Scientist: The target is the FAD assembly factor SdhE from Gammaproteobacteria, and the binder is a nanobody, with both chains numbered sequentially.
Target: MDKNQLRWRCRRGMRELDEAMLAYIDHHFDSATKPERELFVELLSLQDPTLFRLITGKDTDEHFQPLVDKITQTLQQKAAL
Starting nanobody: QVQLVETGGGLVQAGGSLRLSCAASGNSISNYDLGWYRQAPGKQRELVAAILDDGETLYADSVQGRFTISRDNAKNAVYLQMNSLTPEDTAVYFCNAETASISRRRPLKSYWGQGTQVTVSS
No experiment stands behind any of this: the structures are computed, and so is every effect on binding. The first trial is A100G, in CDR3. The binder's A100 makes a hydrogen bond to target R53 through its backbone. What does removing its small side chain do?

Colleague: Very little. Predicted affinity is about the same, so the baseline stays as it is. G100 keeps the backbone hydrogen bond to target R53, while the binder's E56 loses its packing on target K58. The alanine methyl probably contributes little, since the contact here comes from the backbone.

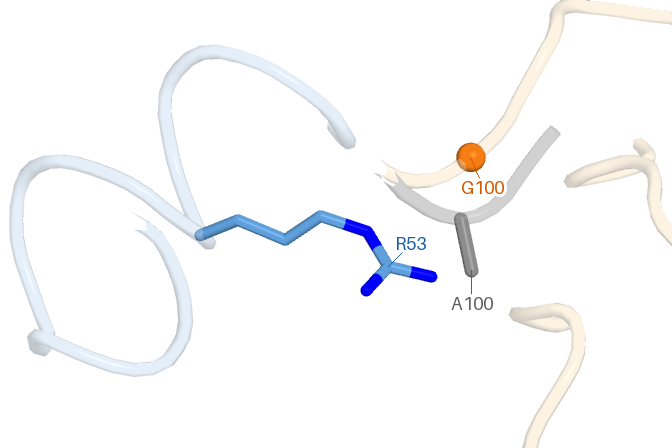
A100G beside target R53, with the old side chain in gray, the new one in orange and the target's residues in blue. The close-ups each come from a single predicted structure, whose polar contacts are dashed; some don't hold up in repeat predictions, and the text doesn't count them.

Scientist: Next is L58Y, in CDR2. The binder's L58 packs on target M14 and F52. Does a tyrosine do as well there?

Colleague: By the model, the nanobody is less likely to bind with it, and the baseline keeps L58. The variant's pose is too uncertain to read contacts from. Perhaps the larger, partly polar side chain suits this greasy spot less well than leucine.

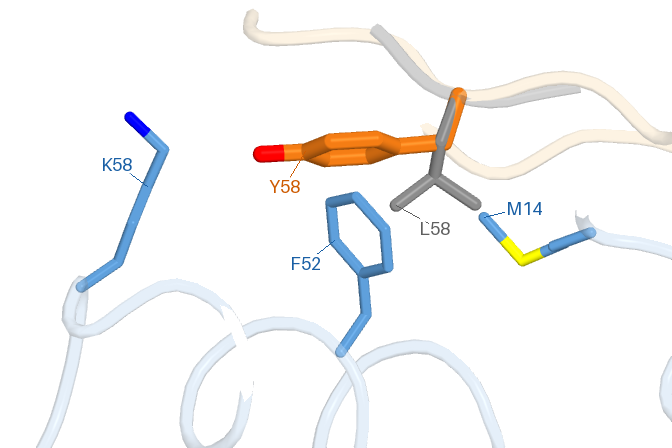
L58Y, with target M14, F52 and K58.

Scientist: L58F, at the same position, brings a ring without the hydroxyl. Does that rescue it?

Colleague: No, predicted affinity is again lower, and L58 stays. This pose is unreliable too. As phenylalanine is fully nonpolar, polarity alone can't be the trouble, so the size or shape of an aromatic ring is the likelier problem.

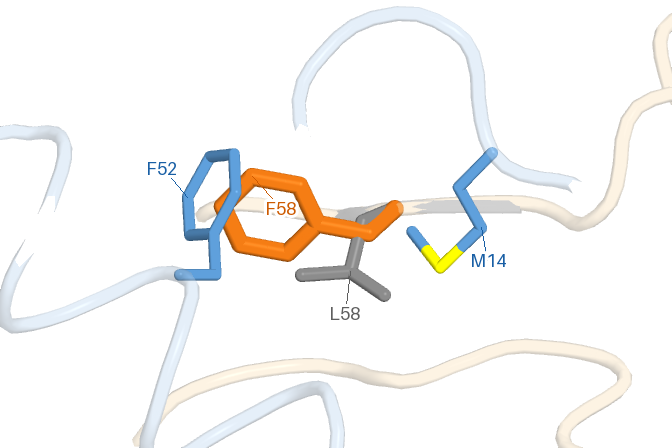
L58F laid onto the earlier design's pose, with target M14 and F52.

Scientist: The next trial is D53Y, also in CDR2. The binder's D53 forms a salt bridge with target R53. What happens when an aromatic ring replaces that charge?

Colleague: The model expects weaker binding, and the baseline is unchanged. It gives no dependable position for Y53. A likely reason is that tyrosine has no negative charge to offer the target's arginine.

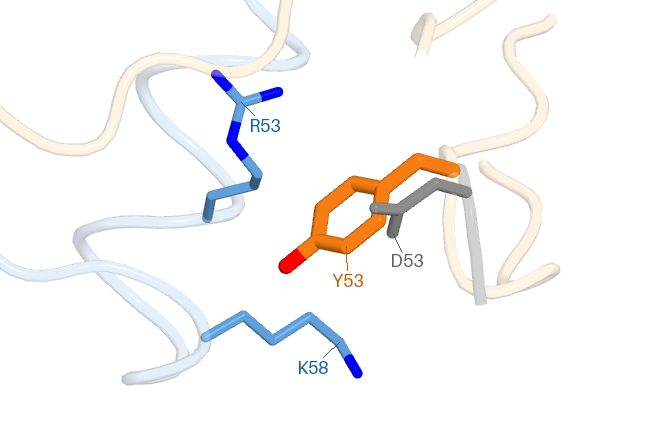
D53Y, with target R53 and K58.

Scientist: L108G is in CDR3, where the binder's L108 only grazes target T50. Is that leucine needed?

Colleague: Apparently not for binding: predicted affinity hardly moves, and the baseline keeps L108. G108 has no lasting contact with the target, which fits a side chain that was contributing little to begin with.

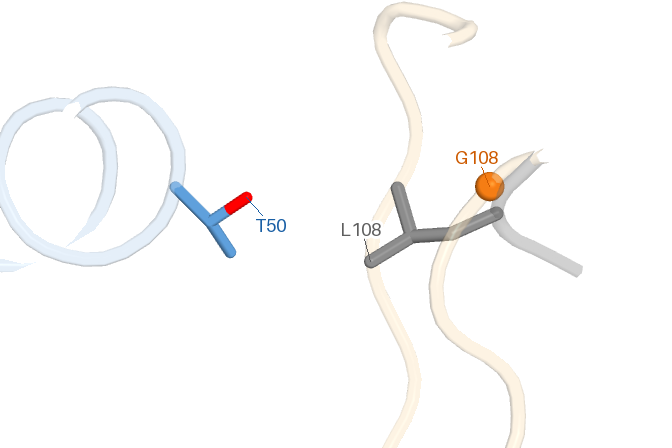
L108G, with target T50.

Scientist: Now E56M, in CDR2. The binder's E56 packs on target F52 and K58 and forms a salt bridge with K58. Can methionine stand in for it?

Colleague: It comes out level with the baseline, neither more nor less likely to bind by the model, and isn't carried forward. M56 packs on target F52 and T56, and the binder's D53 picks up a salt bridge with K58. Three hydrogen bonds from CDR3 disappear, though. The new nonpolar packing and the relocated salt bridge may offset what is lost.

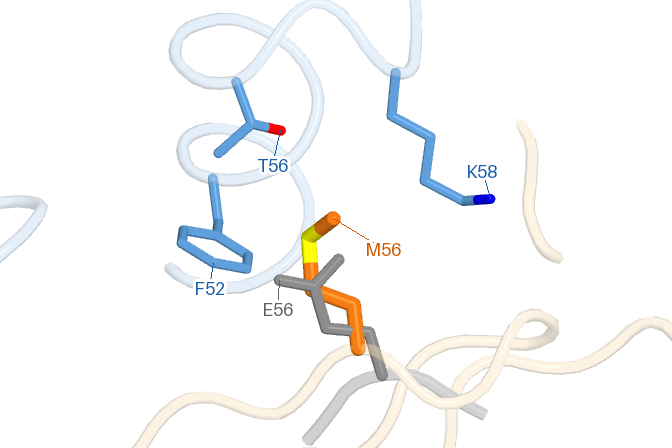
E56M, with target F52, T56 and K58.

Scientist: L52K puts a charge in the middle of CDR2. The binder's L52 packs on target F52, R53 and K58. How does lysine fare?

Colleague: Predicted affinity is lower, so L52 remains. No trustworthy pose emerges for the variant. The likely problem is charge: lysine is positive, and two of the three target residues that L52 packs on are positive as well.

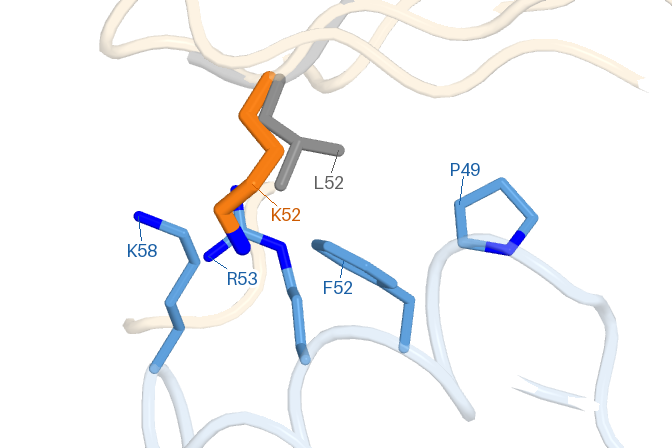
L52K laid onto the earlier design's pose, with target P49, F52, R53 and K58.

Scientist: D33E, in CDR1, keeps the charge but lengthens the side chain. The binder's D33 forms a salt bridge with target R53. Does the extra length matter?

Colleague: It seems to. The variant is less likely to bind, by the model, and the baseline keeps D33. The pose is too unsure to show where E33 goes. With the charge unchanged, the added length is the natural suspect.

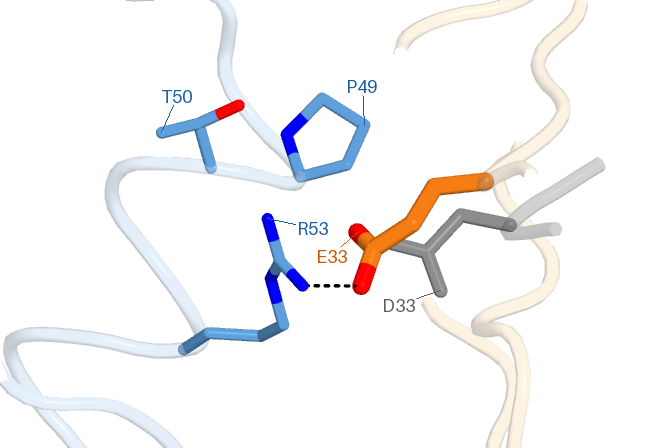
D33E, with target P49, T50 and R53.

Scientist: S110N is near the end of CDR3, where the binder's S110 has only a marginal contact with target Q47. What does the larger amide do?

Colleague: Predicted affinity is higher, and S110N joins the baseline. N110 hydrogen-bonds to target Q47, and the binder's N96 gains a hydrogen bond to the same residue. An amide can pair well with another amide, which probably explains at least part of the gain.

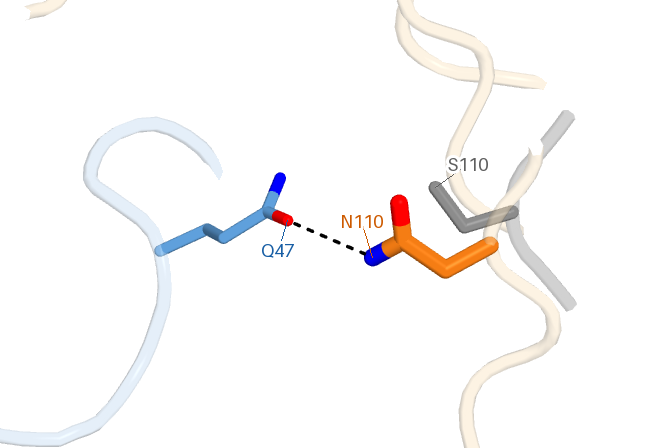
S110N, with target Q47.

Scientist: P107S is also in CDR3, and the binder's P107 has no steady contact with the target. Can changing it matter at all?

Colleague: By the model, yes: the nanobody is more likely to bind, and P107S is carried forward alongside S110N. Yet S107 doesn't settle against the target either, so the contacts leave this improvement unexplained.

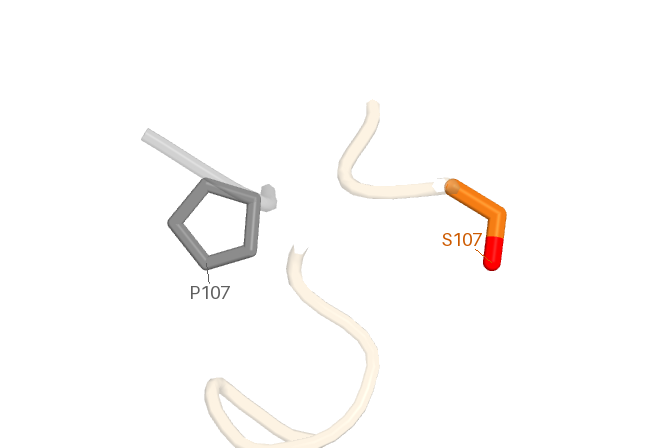
P107S, with the old binder laid onto the new pose and no target residue close enough to be drawn.

Scientist: Back to CDR1 with D33V. In the current baseline, the binder's D33 packs on target P49 as well as forming the salt bridge with R53. Is a nonpolar side chain enough?

Colleague: Not this one. Predicted affinity drops, and D33 stays. V33 still packs on target P49, and the binder's A50 now does too, but the salt bridge is gone, and the binder's L52 and E56 both lose their packing on target F52. Valine is probably too small to make up for those losses.

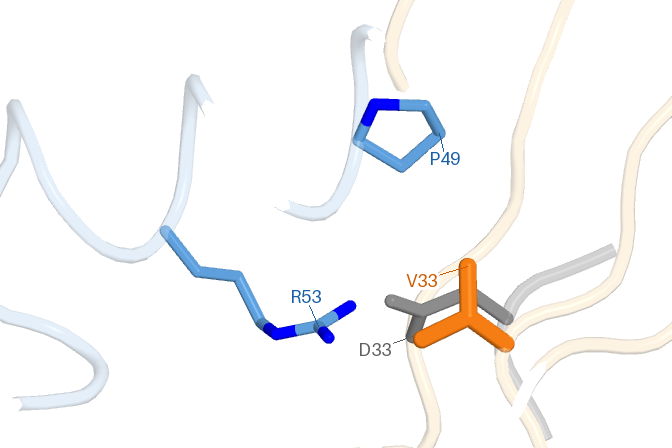
D33V, with target P49 and R53.

Scientist: A100D returns to the CDR3 position whose backbone hydrogen-bonds to target R53. Would a negative side chain help near that arginine?

Colleague: The model says the reverse, and strongly: predicted affinity is far lower, so A100 is kept. There is no reliable pose for D100. Opposite charges should attract here, so simple electrostatics doesn't account for the result, and the contacts can't either.

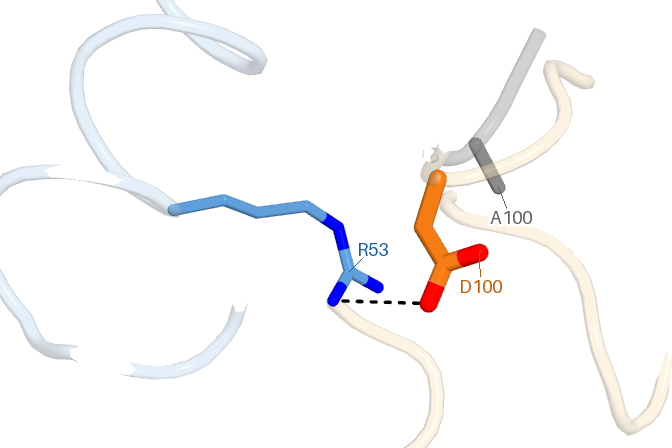
A100D, with target R53.

Scientist: L52N makes the CDR2 leucine polar without adding charge. The binder's L52 still packs on target F52, R53 and K58. Is that gentler than lysine?

Colleague: It's no gentler. The variant is much less likely to bind, by the model, and L52 stays in the baseline. Its placement is uncertain. Asparagine is smaller and polar, so it probably can't replace leucine's nonpolar packing.

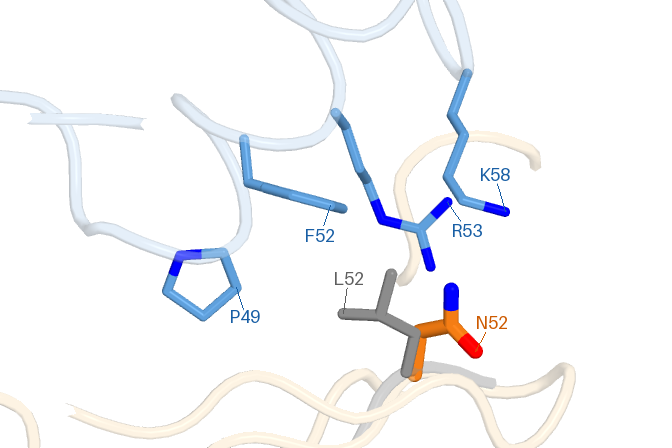
L52N laid onto the earlier design's pose, with target P49, F52, R53 and K58.

Scientist: D33Y tries an aromatic ring in CDR1. The binder's D33 packs on target P49 and forms the salt bridge with R53. What does tyrosine do?

Colleague: It raises predicted affinity, and D33Y enters the baseline with S110N and P107S. Y33 packs on target P49 and T50. The salt bridge from position 33 is lost, but the binder's D54 and E56 now form salt bridges with target R53. Tyrosine's broad ring likely covers more surface than valine could, while other acidic residues satisfy the arginine.

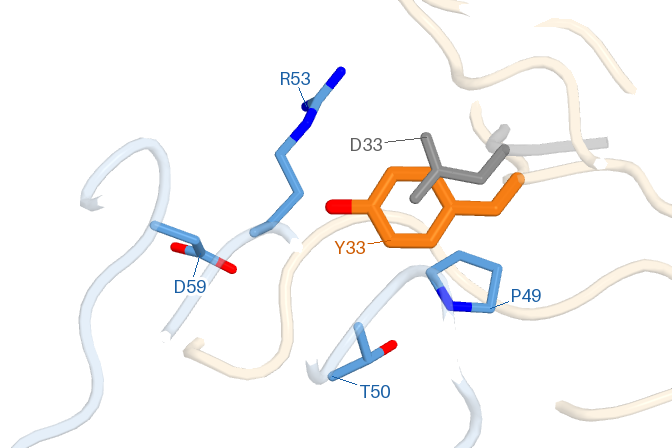
D33Y, with target P49, T50, R53 and D59.

Scientist: With R53 now engaged by several acids, can the binder's D53 be spared? The trial is D53W, and D53 still has its salt bridge with target R53.

Colleague: It can't, as far as the model can tell. Predicted affinity falls steeply, and D53 stays. W53 has no clear position. As with tyrosine here, the lost negative charge is a likely cause, and tryptophan's bulk may add to it.

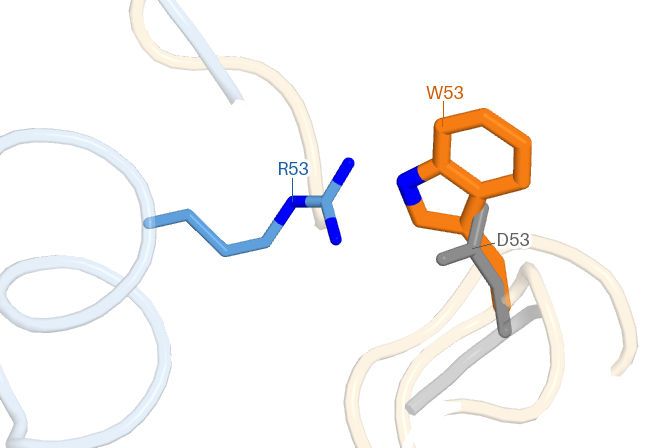
D53W, with target R53.

Scientist: L52W replaces the CDR2 leucine with a large nonpolar side chain. In this baseline, the binder's L52 packs on target P49 and R53. Is more surface better?

Colleague: Not here: the nanobody becomes far less likely to bind, by the model, and L52 is retained. W52 does pack on target P49, F52 and R53, but the binder's Y33 loses T50, and its D53 loses the salt bridge with R53. The ring's bulk may disturb these neighbors.

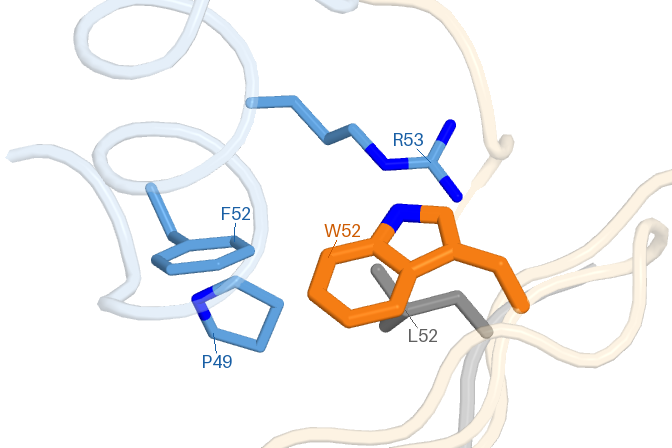
L52W, with target P49, F52 and R53.

Scientist: A50L enlarges another CDR2 residue. The binder's A50 packs on target P49. Is there room for leucine?

Colleague: Probably not. Predicted affinity is much lower, and A50 stays. The variant has no dependable pose, but leucine is just as nonpolar in character, which points to size as the likely obstacle.

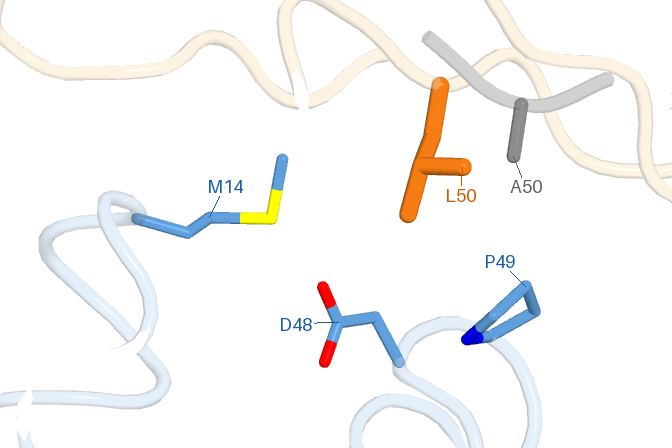
A50L, with target M14, D48 and P49.

Scientist: E98Y is in CDR3. The binder's E98 packs on target Q47 and hydrogen-bonds to Q47 and T50. Can tyrosine replace it?

Colleague: Not fully: the model predicts weaker binding, and the baseline keeps E98. Y98 still packs on target Q47, but both hydrogen bonds are missing, and the binder's Y33 no longer packs on T50. Losing those polar contacts is the likely cost.

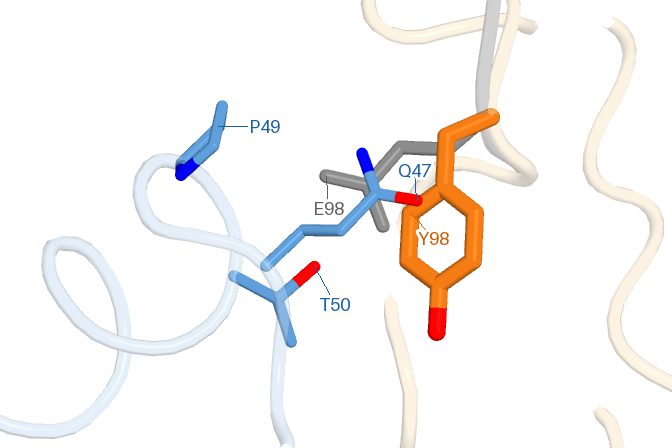
E98Y, with target Q47, P49 and T50.

Scientist: E56R reverses a charge in CDR2. The binder's E56 forms salt bridges with target R53 and K58 and packs on K58. What does arginine do there?

Colleague: It brings a large drop in predicted affinity, so E56 remains. The model can't place R56 with confidence. Repulsion is the probable reason, since this puts a positive charge near two others.

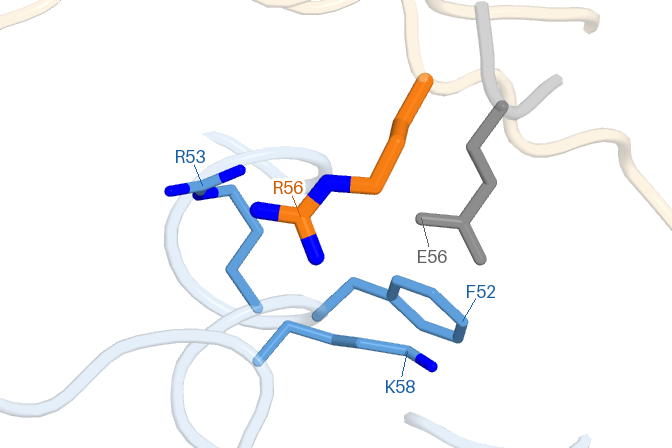
E56R, with target F52, R53 and K58.

Scientist: Which design is the best overall, then?

Colleague: The one carrying S110N, P107S and D33Y. Its predicted affinity is far higher than the starting design's, and its modelled interface is confident.
Best design: QVQLVETGGGLVQAGGSLRLSCAASGNSISNYYLGWYRQAPGKQRELVAAILDDGETLYADSVQGRFTISRDNAKNAVYLQMNSLTPEDTAVYFCNAETASISRRRSLKNYWGQGTQVTVSS

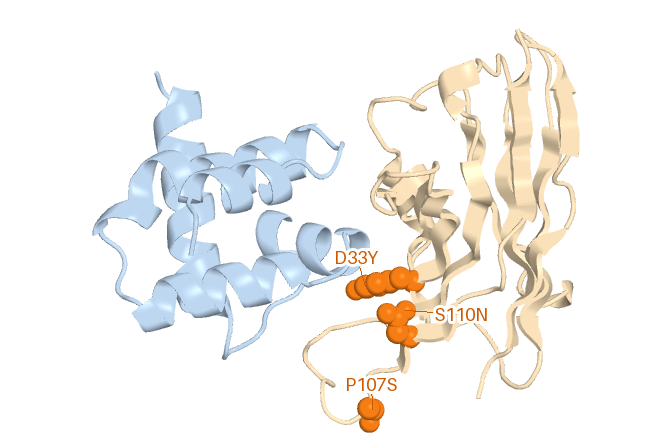
The whole final complex, with the target in pale blue, the binder in pale orange and the side chains that differ from the start as orange spheres.

Scientist: What does this target want from a binder?

Colleague: The predictions favor acidic residues facing the target's R53 and K58. In CDR2, D53 is best left alone, as both aromatic replacements do worse. Position 56 tolerates a neutral methionine but not a positive arginine.

Beside that charge, they favor compact nonpolar side chains. L52 loses out to lysine, asparagine and tryptophan alike, L58 to both aromatic rings, and A50 to leucine. An aromatic ring does suit position 33, where tyrosine reaches target P49 and T50. Glutamate and valine both do worse than aspartate there.

In CDR3, polar side chains suit target Q47: E98 and N110 both hydrogen-bond to it. I102 packs into a nonpolar patch that includes target L46, L54 and F64, though no trial tests it. Position 100 accepts glycine but not aspartate. P107S helps for no visible reason, so it's a result to note, not a rule to copy.

The things to avoid are positive charge near R53 and K58, and extra bulk in the middle of CDR2.